# A nanobody against the sulfur carrier protein ThiS

The surface this nanobody covers on gammaproteobacterial ThiS is made of strands, their neighbouring loops and a short helical stretch, and it runs out to the glycine-rich C-terminal tail. Nothing here is measured in a lab: both the structures and the effects of the edits are computed.

Target sequence: MARNRTTGRKRAQAAKVGFADPSRDNARMDILLNGEPRSLAPALTVLELLQLEGLADRRVAVEVNAEIVARGRHAEHRLADGDRVEIVHALGGG

Starting nanobody: QWQLVESGGGLVQAGGSLRLSCTASGFTISTAETGWYRQTAGNEREWVAMILDDGGTFYADSVKGRFTISRDNAKNTVYLQMNSLKPEDTAVYYCAAEGSNSDPGKHWGQGTPVTVSS

In silico complex, binder last:
């Protein structure tokens, strides 16, 4: 019954598995990102978060715990467990 | 010795306008990311607006369309034009600046109070 291998069990299950196992990573950290819970690798930087979100090349401001992290500090600012992070997009016409 | 001095705060009626100024000394404002924050009694300070060294601007949702941040490099000054003011905009407003690859961290002004009465 080789047809069962072709019935679309491929990528959807791998995405759910990678998404579904935060309890196995006791070193991971939890933040609020734009008000939504997010589990991340420990000590992830602001720049690395932007890369994961596909926003590294976008004009964004990043607020951590009610304070803006300057763009020059994105690569060095490490997020901590419990951080509240807001990603703010530029106004179009400014 | 970086210094920021805010001015332009005061008492204004709802629907009115104020322009806040943040004048820098000891550094060139166009090399910094400069933002406005505000704080009410008993609450943490909240971000309001930011202007980047390249001129990009960003606003908190609560002020979009009413507040405008701008910079005058010749006067070494960042402005916050506040229009259609509401009583909930009442706060002490602080200017803060940080160089994009500077190590001294964020520098704050002493604040300018704004009161919006109904």
């Amino acid at each position: 019954m080789a047809r069962n291998r072709t019935t679309g069990r491929k990528r959807a299950q791998a995405a759910k598995v990678g998404f579904a196992d935060p309890s196995r990573d006791n070193a991971r950290m939890d933040i609020l990102l734009n008000g939504e819970p997010r589990s991340l690798a420990p000590a992830l930087t602001v720049l690395e978060l932007l890369q994961l979100e596909g926003l590294a090349d976008r004009r964004v401001a990043v607020e951590v715990n009610a304070e803006i992290v300057a763009r020059g500090r994105h690569a060095e600012h490490r997020l901590a467990d419990g951080d509240r992070v807001e990603i703010v997009h530029a106004l179009g016409g400014g | 010795q970086w210094q920021l001095v805010e001015s332009g705060g005061g008492l204004v009626q709802a629907g009115g306008s104020l322009r806040l100024s943040c004048t820098a000394s000891g550094f060139t404002i166009s090399t910094a990311e400069t933002g406005w924050y505000r704080q009410t009694a008993g609450n943490e300070r909240e971000w309001v607006a930011m202007i980047l060294d390249d001129g990009g601007t960003f606003y908190a949702d609560s002020v979009k369309g009413r507040f405008t941040i701008s910079r005058d490099n010749a006067k070494n000054t960042v402005y916050l034009q506040m229009n259609s003011l509401k009583p909930e905009d009442t706060a002490v407003y602080y200017c803060a600046a940080e160089g994009s690859n500077s190590d001294p961290g964020k520098h704050w002004g002493q604040g300018t109070p704004v009161t919006v009465s109904s």

Numbering is sequential along each chain and follows no antibody scheme. The starting design has no reliably modelled pose on ThiS.

## CDR2 and neighbouring CDR1

Round 1 makes G56F in CDR2, and predicted binding improves greatly over the start. The complex now settles into a defined pose, with Phe56 against the target's Arg59, Ala90, Gly92 and Gly93. The ring probably supplies a packing surface that glycine lacks, and it is carried forward.

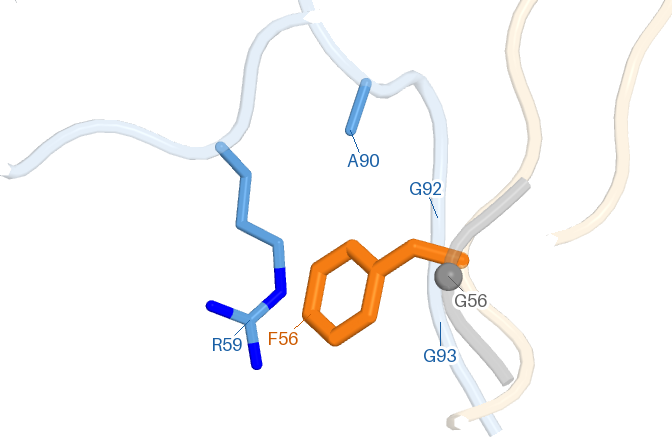
G56F beside target Arg59, Ala90, Gly92 and Gly93, with the old side chain gray, the new one orange and target residues blue. Only one of the repeated predictions is pictured each time, with dashes for its possible hydrogen bonds; the text follows the consensus of the predictions, so the two can differ.

Round 2, M50F: computed binding deteriorates sharply versus the best design so far. Met50 rests on the target's Ile68, and with phenylalanine the pose becomes uncertain. A rigid ring may fit less easily there than a flexible chain.

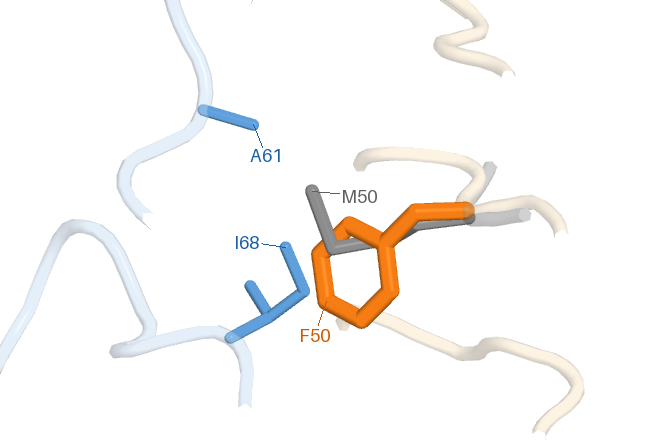
M50F with target Ala61 and Ile68.

Round 3 tries T57W, predicted to be a worse binder. Trp57 keeps threonine's backbone hydrogen bonds to target Leu91 and Gly92 and adds packing from Leu91 to Gly93. The binder's Phe56 shifts from Gly92 to Gly94, and its Asp54 gains a salt bridge to target Arg71. These contacts do not explain the decline.

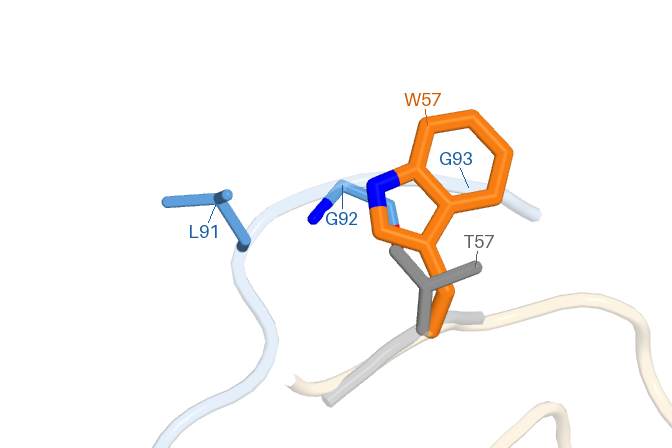
T57W along target Leu91, Gly92 and Gly93.

In round 4, the binder carrying E33H shows a large loss of predicted affinity. Glu33, in CDR1, lies against target Ala70 and hydrogen-bonds to the backbone of Arg71. Histidine leaves no dependable pose, perhaps because it cannot reproduce that bond.

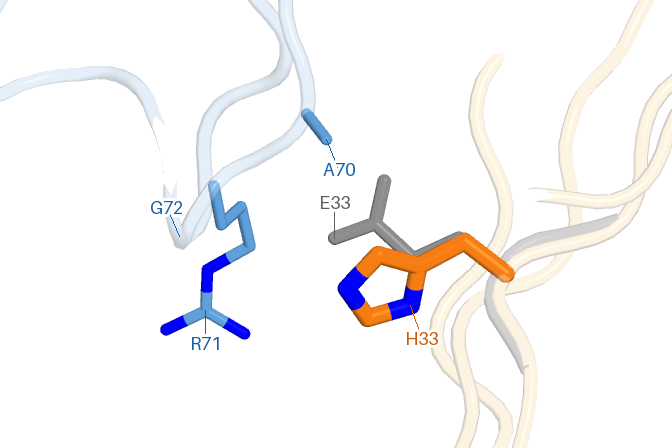
E33H laid onto the earlier design's pose, with target Ala70, Arg71 and Gly72.

What F56S does in round 5 is weaken modelled binding. Where the ring packed, serine only grazes target Arg59, Ala90 and Gly94. Backbone bonds from binder Trp47 to target Ala66 and from binder Thr57 to target Gly92 also go, although the Asp54 bridge to Arg71 appears again. The ring's bulk seems to matter.

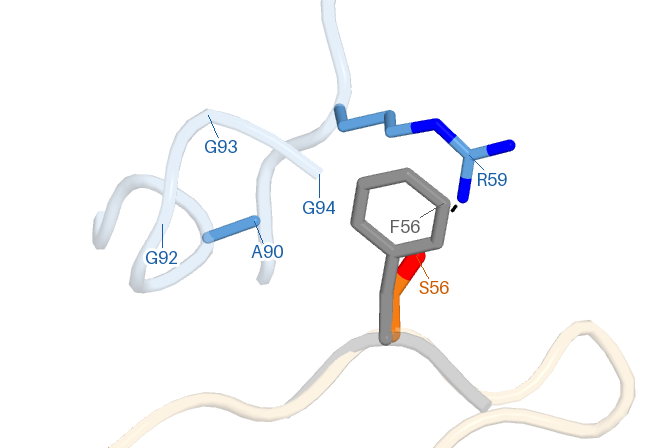
F56S with target Arg59, Ala90 and Gly92 to Gly94.

For D54A, in round 6, the prediction suggests much poorer binding. Asp54 forms a salt bridge with target Arg59, and the alanine variant cannot be placed reliably. This part of CDR2 probably needs negative charge to meet the target's arginines.

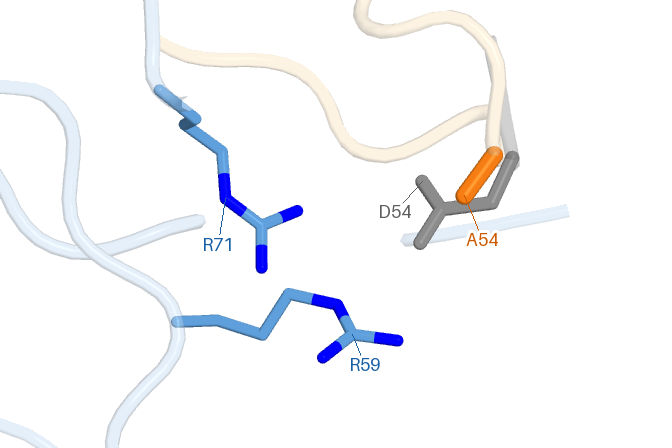
D54A laid onto the earlier design's pose, with target Arg59 and Arg71.

## Across the three binding loops

Round 7 combines G55L/E98V, and relative to the best design so far, predicted binding deteriorates steeply. Gly55 in CDR2 skims the target's three terminal glycines, while Glu98 in CDR3 sits on its Ala70. The variant has no clear pose, and either edit could be responsible.

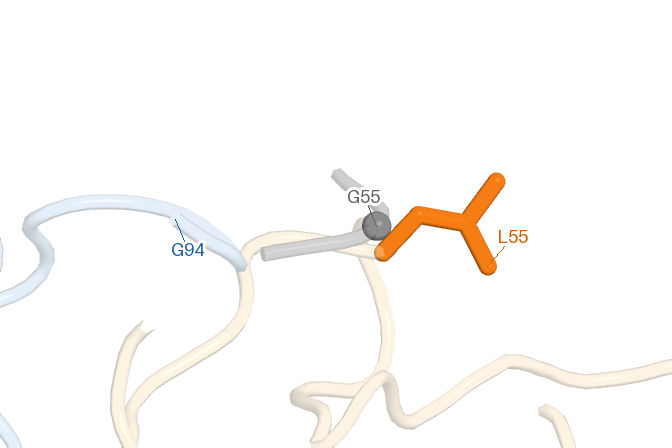
G55L near target Gly94.

Round 8, M50F/F56D: modelled binding falls far below the best design so far. Phe50 meets target Ile68 as methionine did, and Asp56 trades the ring's packing for a salt bridge to target Arg59. The binder's Asp54 switches from Arg59 to Arg71, and despite new contacts from its Glu33 and Trp47, the same two backbone bonds vanish as with serine. M50F is already damaging alone, so the share due to aspartate is unclear.

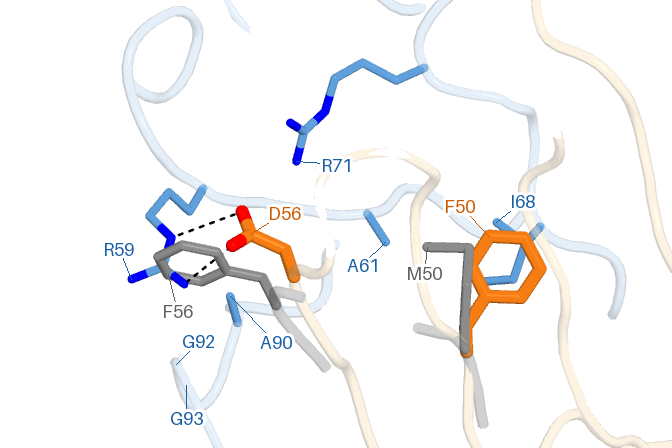
M50F/F56D with target Arg59, Ala61, Ile68, Arg71, Ala90, Gly92 and Gly93.

Round 9 brings Y59W, expected to be a much worse binder. The nanobody's Tyr59, in CDR2, leans on target Leu91. With tryptophan the pose is unresolved, possibly because the larger ring does not fit.

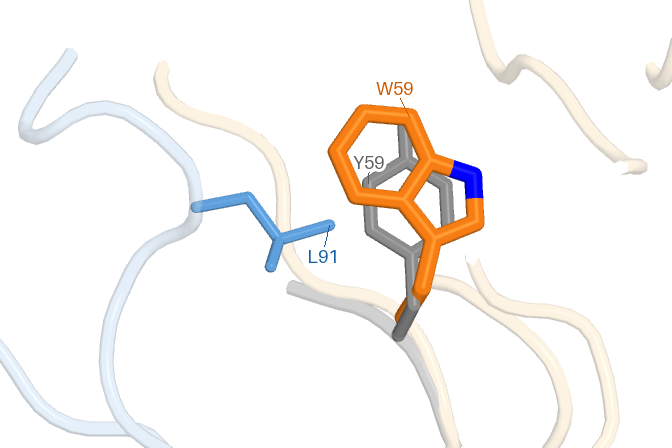
Y59W beside target Leu91.

In round 10, the binder carrying E33D/F56W shows a large drop in computed affinity. Trp56 touches the same residues as phenylalanine. Asp33 forms a salt bridge with target Arg71 in place of glutamate's backbone bond and Ala70 packing, and binder Lys106 loses its hydrogen bond to target Ile68. Those lost bonds are a plausible cause, but neither edit is tested alone.

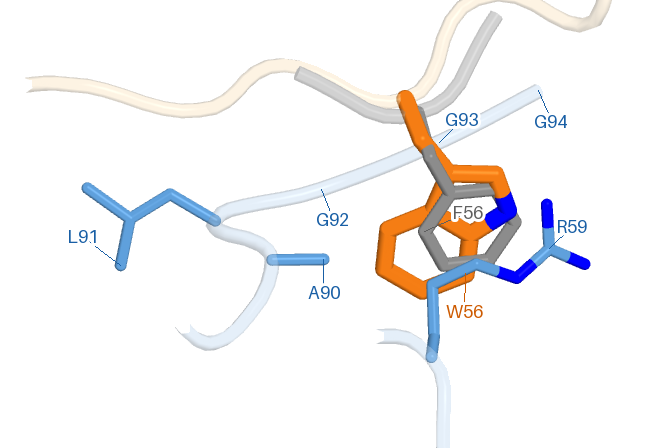
F56W with target Arg59 and Ala90 to Gly94.

The effect of E98L in round 11 is to weaken predicted binding severely. Glu98 contacts target Ala70, yet hydrophobic leucine yields no trustworthy pose. With valine also part of an unfavourable pair, I suspect the acid suits this spot near target Arg73.

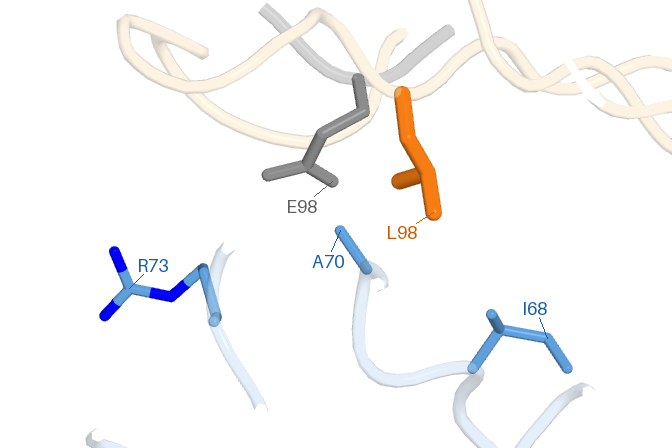
E98L with target Ile68, Ala70 and Arg73.

## The target's arginines, tail and strands

Modelling L52N in round 12 suggests much better binding. Leu52, in CDR2, presses on target Arg71, whereas asparagine only brushes it. Binder Asp54 moves its salt bridge from Arg59 to Arg71, and binder Glu98 now reaches target Arg73, while the Met50 contact with Ile68 and the Phe56 contact with Gly92 lapse. A polar residue probably suits these charged surroundings better. Asn52 joins Phe56 in the best design so far.

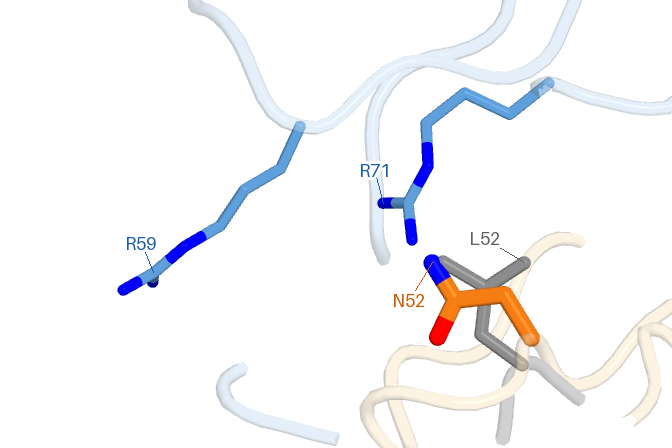
L52N with target Arg59 and Arg71.

Round 13 makes T57Y, and predicted binding stays about the same. Tyr57 retains threonine's backbone pairing with target Leu91, extends it to Gly92 and lies against Gly92 and Gly93. The binder's Met50, Gly55 and Lys64 gain contacts too, but all this brings no evident benefit, so Thr57 stays.

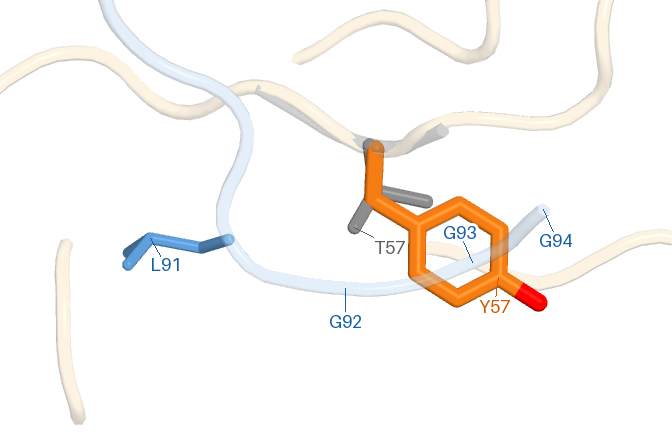
T57Y along target Leu91 to Gly94.

Round 14, S100T: computed binding holds roughly steady. Ser100 in CDR3 makes a backbone hydrogen bond with target Gly72, while threonine has no persistent contact. That bond appears dispensable, and the edit is not kept.

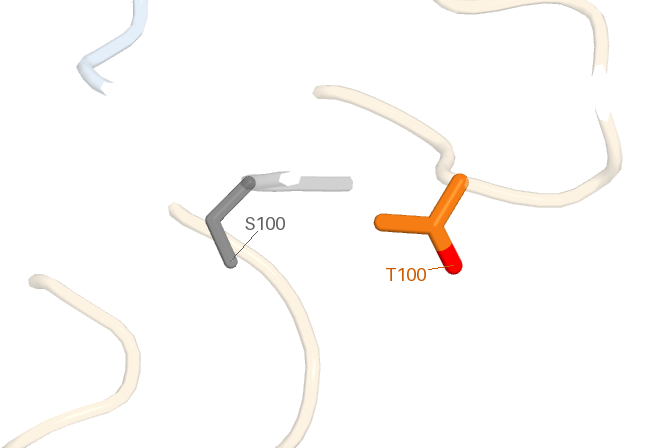
S100T with the old binder laid onto the new pose and no target residue close enough to draw.

Round 15 tries F58L, predicted to be a far worse binder. Phe58 in CDR2 spans target Arg59, Val60, Ala61, Val88, His89 and Ala90. Leucine gives no settled pose, which suggests that this patch needs a broad, flat ring as well as hydrophobicity.

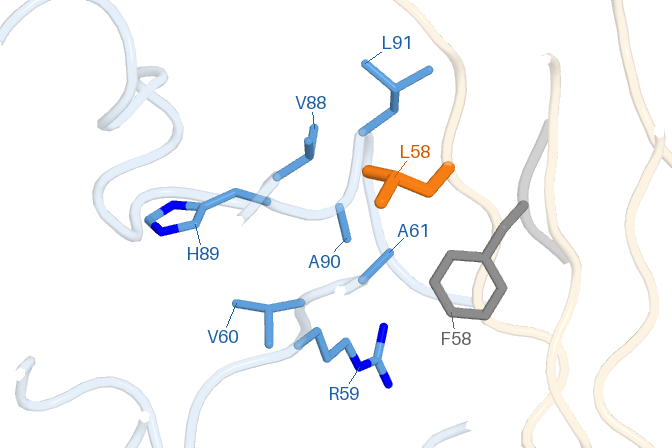
F58L with target Arg59 to Ala61 and Val88 to Leu91.

In round 16, the binder carrying K106G shows a large loss of expected affinity. Lys106 in CDR3 lies along target Glu67, forms a salt bridge with it and hydrogen-bonds to the Ile68 backbone. Glycine has no side chain to offer, which probably explains why the pose becomes uncertain.

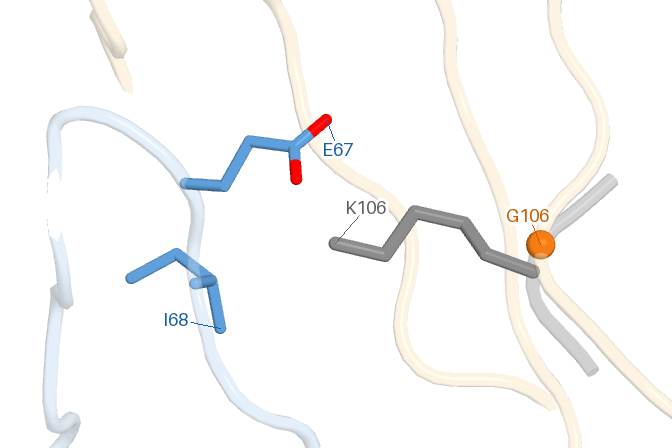
K106G with target Glu67 and Ile68.

What N52D/T57M does in round 17 is strengthen predicted binding. Asp52 exchanges asparagine's light touch on target Arg71 for a salt bridge to Arg59, and binder Asp54 returns to Arg59 as well. The bridges from binder Asp53 and Asp54 to Arg71 go, as does the Glu98 contact with Arg73. Met57 keeps the backbone pairing with target Leu91 but loses threonine's additional hydrogen bond. Gathering charge around Arg59 may help, though neither edit is isolated. Both are kept.

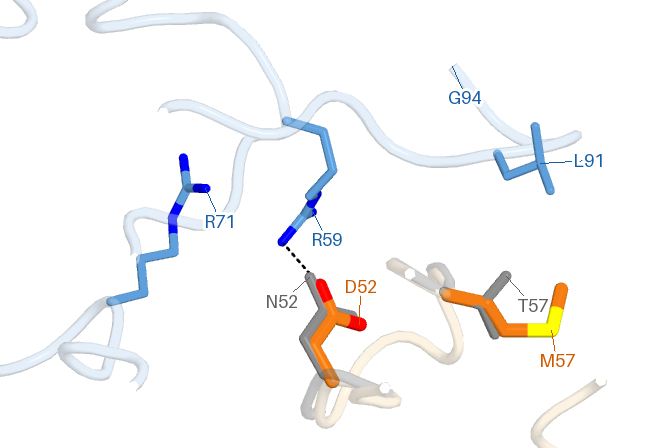
N52D/T57M with target Arg59, Arg71, Leu91 and Gly94.

## The whole interface

The best design overall comes from round 17. It differs from the start by L52D/G56F/T57M, has a confidently modelled interface and is predicted to bind far better.

Final sequence: QWQLVESGGGLVQAGGSLRLSCTASGFTISTAETGWYRQTAGNEREWVAMIDDDGFMFYADSVKGRFTISRDNAKNTVYLQMNSLKPEDTAVYYCAAEGSNSDPGKHWGQGTPVTVSS

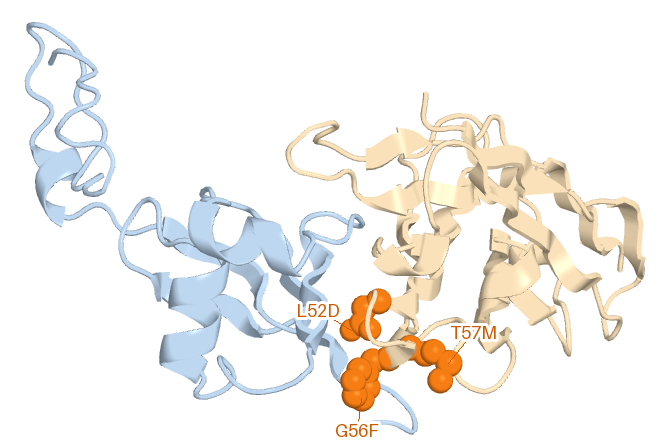
The final complex, with ThiS pale blue, the nanobody pale orange and side chains that differ from the start as orange spheres.

The predictions favor a binder with aromatic rings in CDR2: Phe58 across the target's strands, Phe56 between its Arg59 and tail, and Tyr59 on its Leu91. Binder position 57 pairs with the tail through its backbone and accepts several side chains, though tryptophan fares worse. Facing the target's arginines, the preference is for a polar or acidic residue at 52 and aspartate at 54.

Around this core, the predictions favor keeping the binder's Glu33 and Glu98 by target Ala70, and its Lys106 on target Glu67. The framework contributes too, though it is never edited: Tyr37 and Trp47 meet the target around Ile68, and Glu44 pairs with target Arg84.

The changes to avoid in the binder, on these predictions, are removing the rings at 56 or 58, adding bulk at 50 or 59, and giving up the charged side chains at 33, 54, 98 or 106.